Substitutions in a minibinder against a DUF465 protein

The binder covers a long, mostly helical surface on a DUF465 domain-containing protein from Desulfomicrobiaceae, where charged and polar side chains mingle with exposed hydrophobic ones. It is a 91-residue minibinder that meets this surface with its second helix.

Target: MSTPNANASASNPDTTIVHLEREIAAFEHEQAQLLSRIRELRDAEAADSTLSHAAEIFALQQEKLRLDTEILFRRNKIRLLQSQWA

Starting binder: SEERREKIEELIDNIETEIRRIIDAVRKFGRLLVEYAKVAKELAKDKDDDIIRKLQRIKSDIYDAYDEIQEKIVKLLELIGDLIIEIIINN

The two are predicted to dock like this:
């Protein structure tokens, strides 16, 4: 009749580090795509003086900054967990 | 410890230096924006291929200067993170 549920292990540092590393890899992938798009837009502007992609290029540079900080914050969290926090 | 104190002081010094570098990078970005506006007014008066090429070079420099500011901001955040972690781990 009763089914014992699995025990909770909410704060396992190794599991948390794996999640953080996976998120970093996803952000790095997004960043690579974003840098490629910036290069394409800058090349297009250089090839045709009647084109302006300035708003999109700046927006992509701002998104690159956001991704850099998200990666950095997660790397710092991993450093704290690996230092035997607790 | 003396080594920990020296590490913290070095991080603080590096943070101050990076802030000054960010201020300088922002000033460079601002000078490029002013230059772009001046040359754009020249183009409005007289369409000239040399002026068009000059505007394209300044625009490219603006994108590079903006990226430089952002790279330095990330470096500053790395140094601040290093300082915080040094204080926490060795507390």
């Amino acid at each position: 009749m009763s089914t014992p549920n699995a025990n909770a292990s909410a704060s396992n540092p190794d599991t948390t580090i794996v999640h953080l590393e996976r998120e970093i890899a996803a952000f790095e992938h997004e960043q690579a795509q974003l840098l490629s798009r910036i290069r394409e837009l800058r090349d297009a502007e250089a090839a045709d003086s009647t084109l302006s992609h300035a708003a999109e290029i700046f927006a992509l540079q701002q998104e690159k900054l956001r991704l850099d900080t998200e990666i950095l914050f997660r790397r710092n969290k991993i450093r704290l967990l690996q230092s035997q926090w607790a | 410890s003396e080594e920990r104190r020296e590490k913290i002081e070095e991080l603080i010094d590096n943070i101050e230096t990076e802030i000054r570098r960010i201020i300088d990078a922002v000033r460079k970005f601002g000078r490029l924006l002013v230059e772009y506006a001046k040359v754009a007014k020249e183009l409005a008066k007289d369409k000239d291929d040399d002026i068009i090429r000059k505007l394209q070079r300044i625009k490219s420099d603006i994108y590079d200067a903006y990226d430089e500011i952002q790279e330095k901001i990330v470096k500053l955040l790395e140094l601040i993170g290093d300082l915080i972690i040094e204080i926490i781990i060795n507390n």

The covered surface runs from target R42 and E45, past F58 and Q61, to R79 and L80. Each mutant is built on the working design, meaning the best one so far, and compared with it. All structures and effects come from computation, with nothing measured in the lab.

1. The first mutant combines L55Y, Y66N and E71N. Binder Y66 lies against target F58, Q61 and Q62 and hydrogen-bonds to Q62, while L55 and E71 have no lasting contact. With these substitutions, the binder is predicted to hold the target more firmly, and this becomes the working design. N66 stays against target F58 and Q61 and hydrogen-bonds to Q61, N71 hydrogen-bonds to target K64, and Y55 grazes target S49. Binder Q56 also gains contact with target S49 and K59 bonds to the target L51 backbone, though binder Q70 loses its bond to the target Q61 backbone. The new polar pairings may help, but no substitution can be credited alone.

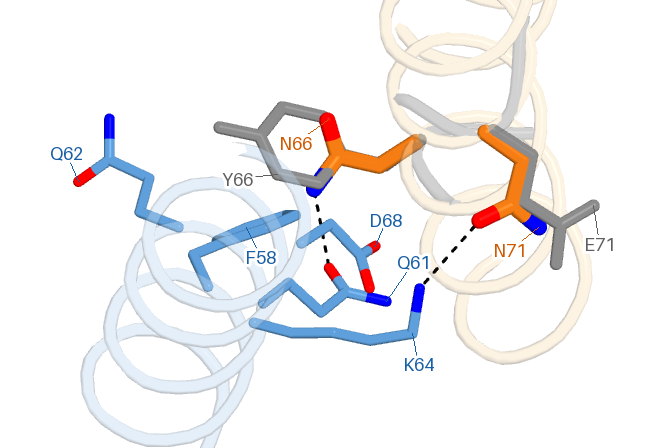
Y66N and E71N near target F58, Q61, Q62 and K64, with old side chains gray, new ones orange and target residues blue. In every panel, a dashed line is a polar contact in that particular model; the discussion ignores those that don't recur across predictions.

2. Q70L replaces a glutamine resting against target Q61 and L65. This mutant is a stronger predicted hit than the working design and takes its place. Leucine touches the same residues. The glutamine had already lost its hydrogen bond, so a nonpolar side chain probably gives up little and better suits target L65.

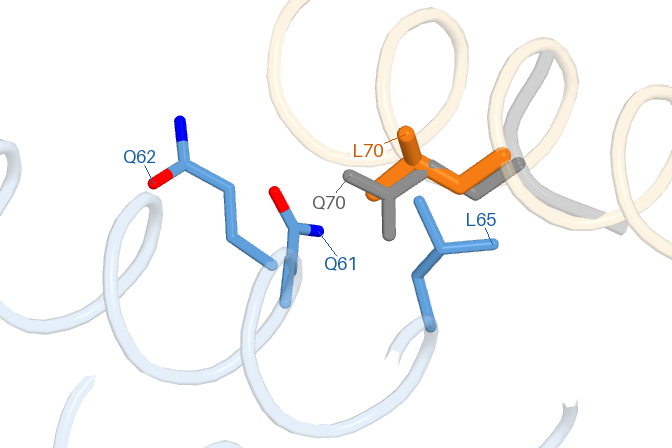
Q70L beside target Q61, Q62 and L65.

3. L70Y, D82Q and I85S come together. Binder L70 touches target Q61 and L65, D82 forms a salt bridge with target R79, and I85 sits against target N76, R79 and L80. Predicted binding is far looser, and the mutant is dropped. It cannot be placed reliably on the target. Extra bulk at 70, lost charge at 82 or lost hydrophobic surface at 85 could each be responsible.

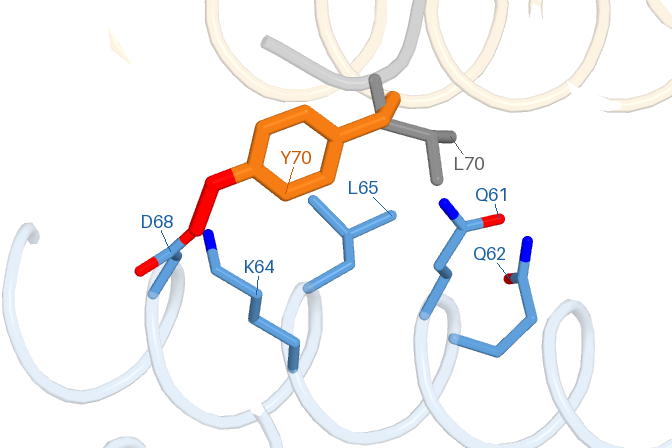
L70Y near target Q61, K64, L65 and D68.

4. N66H changes the asparagine that contacts target F58 and hydrogen-bonds to Q61. The variant is expected to bind about as strongly as the working design, so N66 stays. Histidine keeps those interactions and adds a hydrogen bond to target Q62, which binder L70 now touches too. Either polar side chain seems to suit this glutamine-rich patch, and extra contacts need not bring a gain.

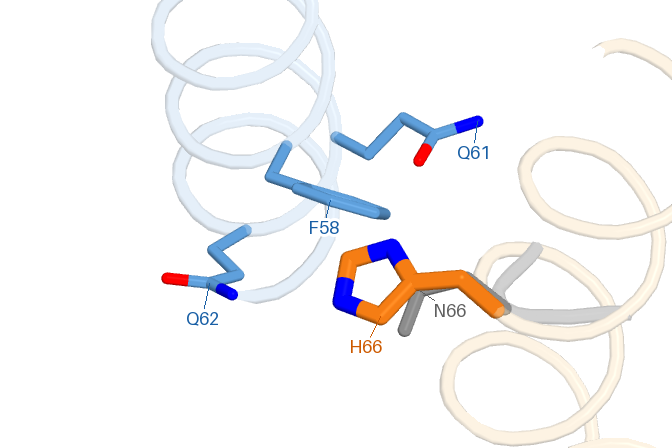
N66H beside target F58, Q61 and Q62.

5. Y63W enlarges a tyrosine nestled among target R42, E45, A54, I57 and F58, which hydrogen-bonds to E45 and, through its backbone, to Q61. With Y63W, the modelled binder holds the target far less firmly, and tyrosine is kept. Tryptophan makes the same contacts, but its binder neighbors suffer: Q56 and K59 lose their bonds to target E45, and I62 comes away from target F58. The larger ring probably disturbs the fit around it.

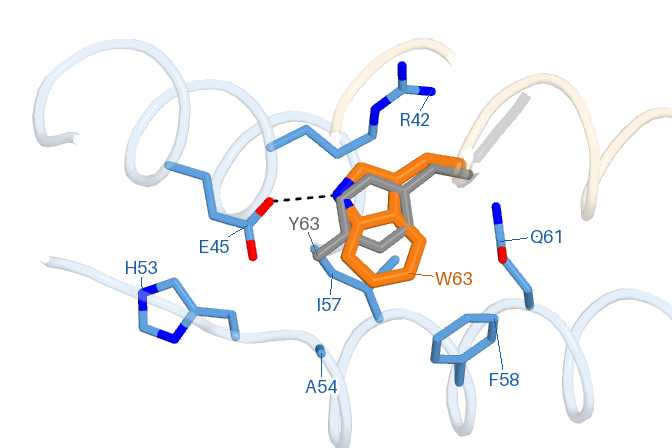
Y63W among target R42, E45, A54, I57, F58 and Q61.

6. Q56M replaces a glutamine that hydrogen-bonds to the backbone of target E45 and A46 and touches S49. The mutant is a comparable hit in the prediction and is not adopted. Methionine cannot make those bonds but lies against target A46 and S49, so nonpolar contact may compensate.

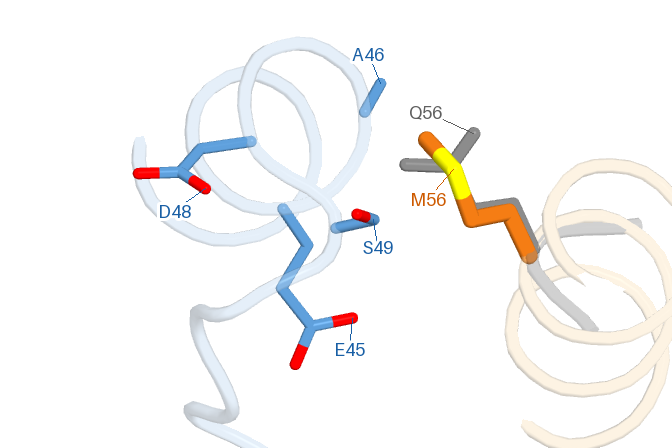
Q56M near target E45, A46 and S49.

7. K59R swaps a lysine that forms a salt bridge with target E45 and hydrogen-bonds to the L51 backbone. Computed binding is much like that of the working design, which keeps lysine. Arginine preserves both interactions and also rests against target E45, suggesting that either long, positive side chain can do the job.

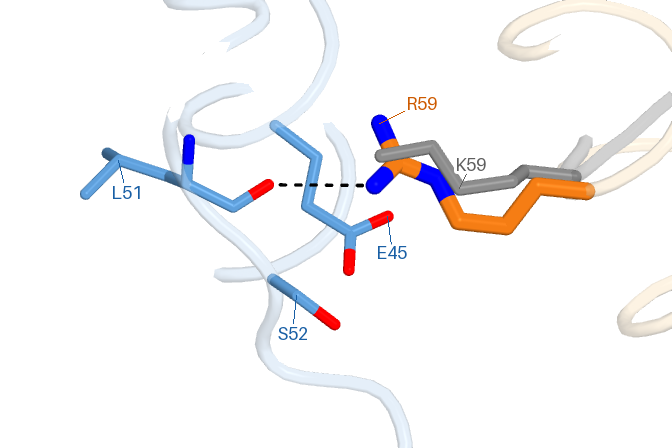
K59R near target E45, L51 and S52.

8. I89L alters a residue near the binder's C-terminus that touches target L80 and S83. This variant is predicted to bind about as strongly as the working design, and I89 remains. Leucine reaches the same residues, so the exact branching appears unimportant here.

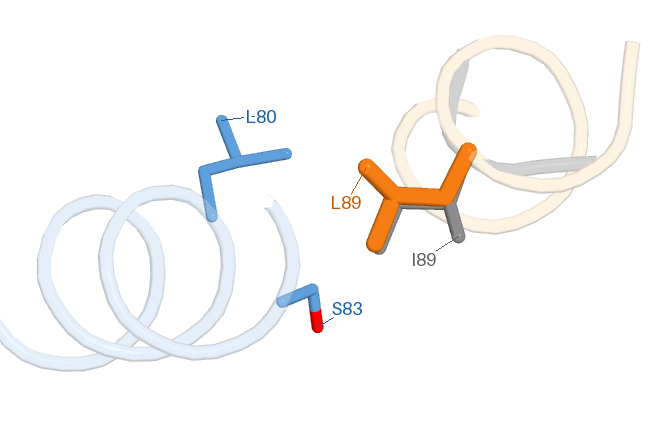
I89L beside target L80 and S83.

9. K59Y puts an aromatic ring in place of the lysine linked to target E45 and the L51 backbone. With K59Y, the binder is expected to hold the target less firmly, so it is set aside. Tyrosine loses both links and only brushes target S52 and A54. Since arginine is tolerated, the likely requirement is a positive group that reaches target E45.

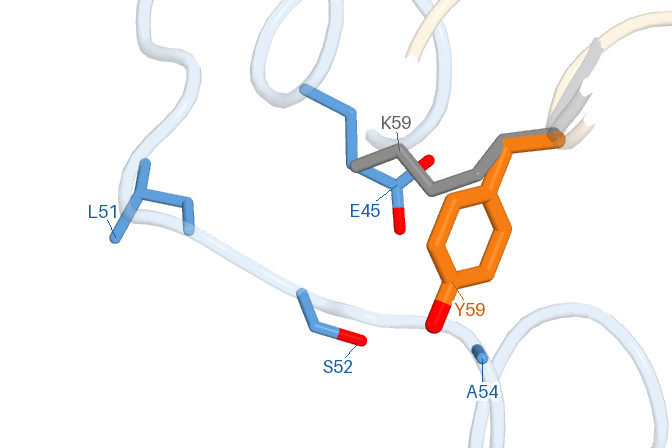
K59Y near target E45, L51, S52 and A54.

10. E16K reverses a charge on the binder's first helix, at a position with no lasting target contact. The mutant is a stronger predicted hit and becomes the working design. Lysine makes no lasting contact either, so the contacts do not explain the gain. An effect on overall charge or on the binder's own fold is possible.

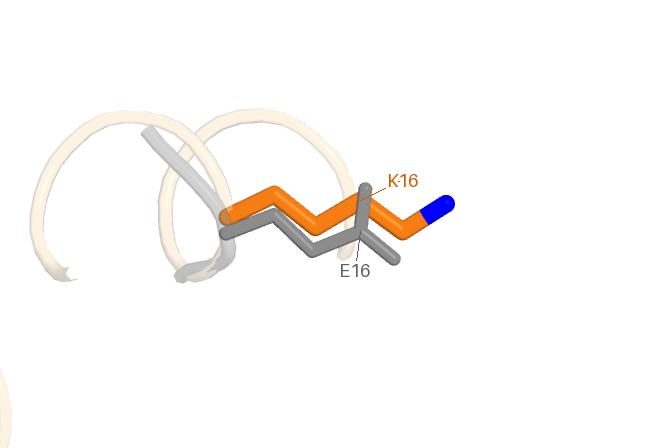
E16K, with no target residue close enough to draw.

11. I52T, I58V and K59R are combined. Binder I52 grazes target S49, I58 makes no regular contact, and K59 pairs with target E45 and the L51 backbone. Modelled binding is about the same, and none is carried forward. T52 still skims target S49, V58 stays out of the interface, and R59 keeps the lysine's bonds, so little changes for the target.

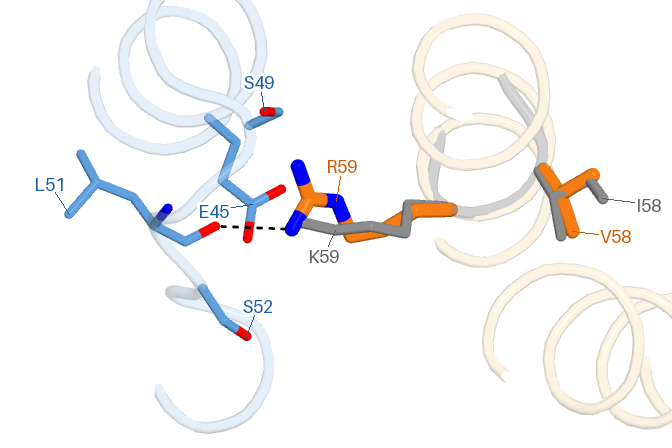
K59R and I58V, with target E45, S49, L51 and S52.

12. K59R is tried alone, now with E16K present, replacing the same partner of target E45 and L51. The variant is computed to bind about as strongly as the working design, and K59 stays. Arginine again keeps both bonds and adds contact with target E45, to no evident benefit.

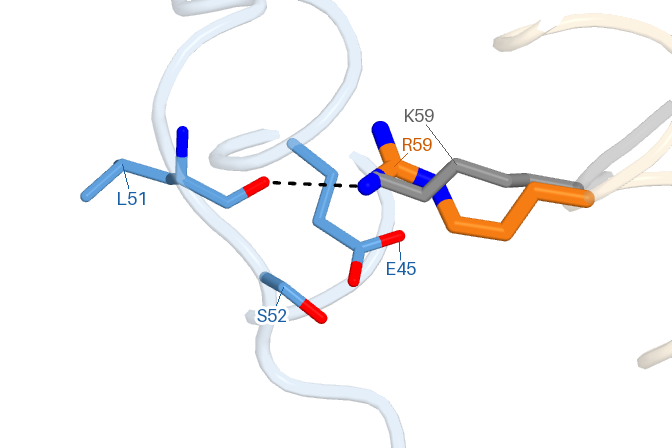
K59R beside target E45, L51 and S52.

13. Q56M is also revisited with E16K present, where the glutamine bonds to the target E45 backbone and touches S49. With Q56M, the binder is predicted to hold the target about as firmly, and Q56 is retained. Methionine again meets target A46 and S49, while binder L70 slips off target L65. The glutamine's hydrogen bond looks replaceable.

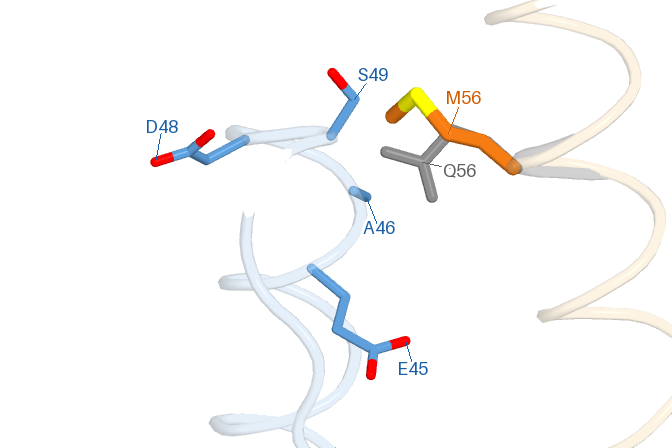
Q56M beside target E45, A46 and S49.

14. A37G removes a methyl group from the first helix, where alanine has no persistent target contact. The mutant is a comparable predicted hit and is not taken up. Glycine makes no contact either, though binder I73 now touches target L65. Glycine often destabilizes helices, but no cost shows here.

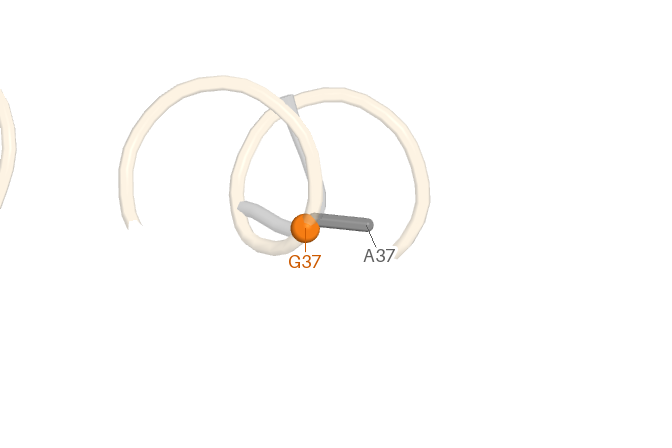
A37G, with no target residue near enough to show.

15. K59E, N66S and L77R go in together. Binder K59 pairs with target E45 and the L51 backbone, N66 touches target F58 and bonds to Q61, and L77 grazes target T69 and L72. Predicted binding is far looser, and the mutant is discarded. No dependable bound arrangement emerges. Glutamate could repel target E45, serine may be too short, and arginine puts charge near target L72, but these effects cannot be separated.

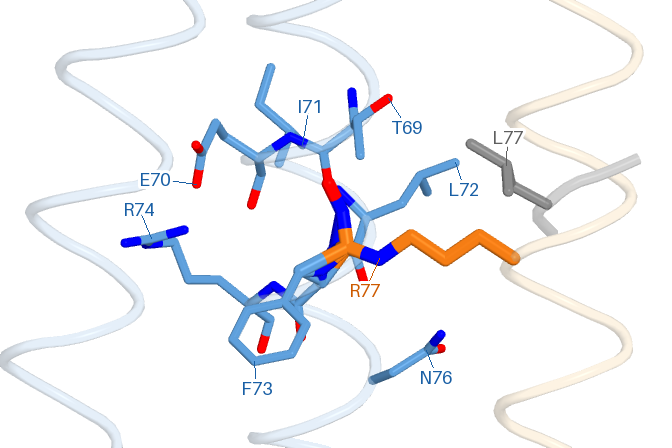
L77R near target T69, L72, F73 and N76.

16. Y63L removes the ring that sits among target R42, E45, A54, I57 and F58, along with its hydrogen bond to E45. The variant is expected to bind less strongly than the working design, so Y63 stays. Leucine keeps target R42, I57, F58 and the backbone bond to Q61, but misses E45 and A54. Binder Q56 and K59 also lose their bonds to target E45, and binder L70 leaves target L65. Taken with Y63W, this suggests the site needs tyrosine's particular size and polar tip.

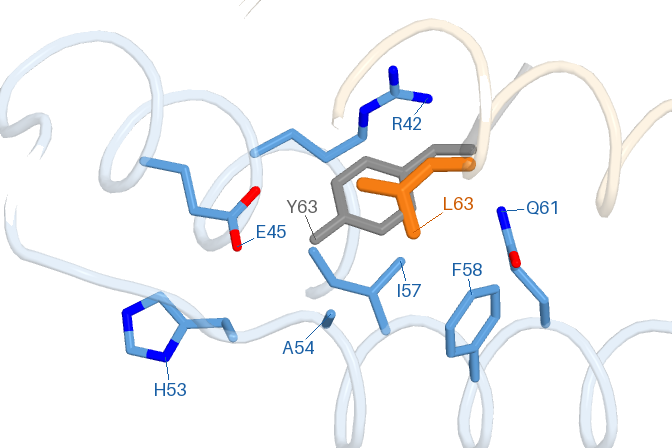
Y63L among target R42, E45, A54, I57 and F58.

17. N90F replaces the binder's penultimate residue, which has no lasting target contact. With N90F, the modelled binder holds the target about as firmly, and the working design stands. The ring finds no steady partner, which probably explains the lack of effect, although binder N66 regains some packing against target Q61.

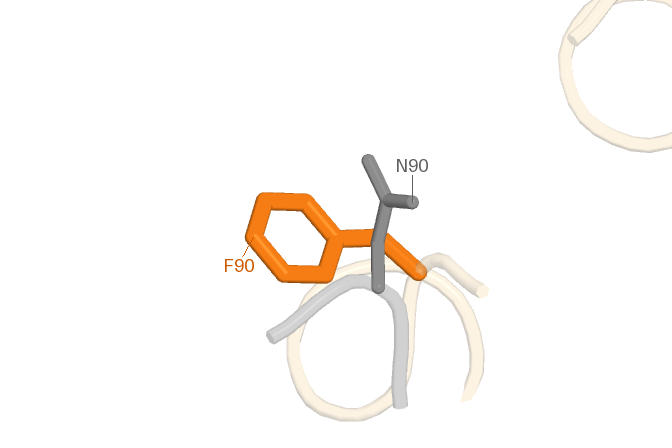
N90F, with no target residue close enough to draw.

The best design overall is mutant 10, carrying E16K, L55Y, Y66N, Q70L and E71N. It is predicted to bind far better than the start, with a confidently modelled interface.

Final binder: SEERREKIEELIDNIKTEIRRIIDAVRKFGRLLVEYAKVAKELAKDKDDDIIRKYQRIKSDIYDANDEILNKIVKLLELIGDLIIEIIINN

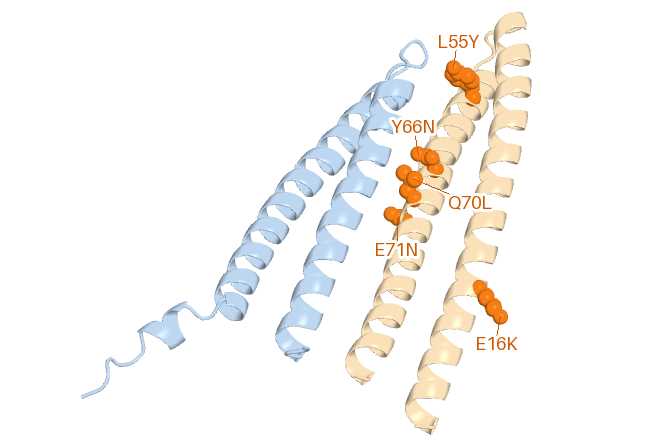
The whole final complex, with the target pale blue, the binder pale orange and side chains that differ from the start as orange spheres.

The predictions favor tyrosine at binder 63, set among target R42, E45, A54, I57 and F58, and lysine or arginine at 59 to pair with target E45. They favor leucine over glutamine at 70, against target L65. Asparagine and histidine both suit 66, beside target Q61, and 56 accepts glutamine or methionine. Lysine at 16 is preferred for reasons the contacts leave open.

The rest of the modelled interface is not tested one residue at a time. Binder D64, D67 and D82 pair with target R42, K64 and R79, while binder S60 and N71 hydrogen-bond to target R42 and K64, respectively. Binder I62, V74 and E78 rest against target F58, D68 and L72, and binder I85 and I88 cover target L80.

The predictions argue against tryptophan or leucine at 63, tyrosine at 59, and the combinations L70Y/D82Q/I85S and K59E/N66S/L77R. Above all, they favor preserving the fit and charge pairing around target E45.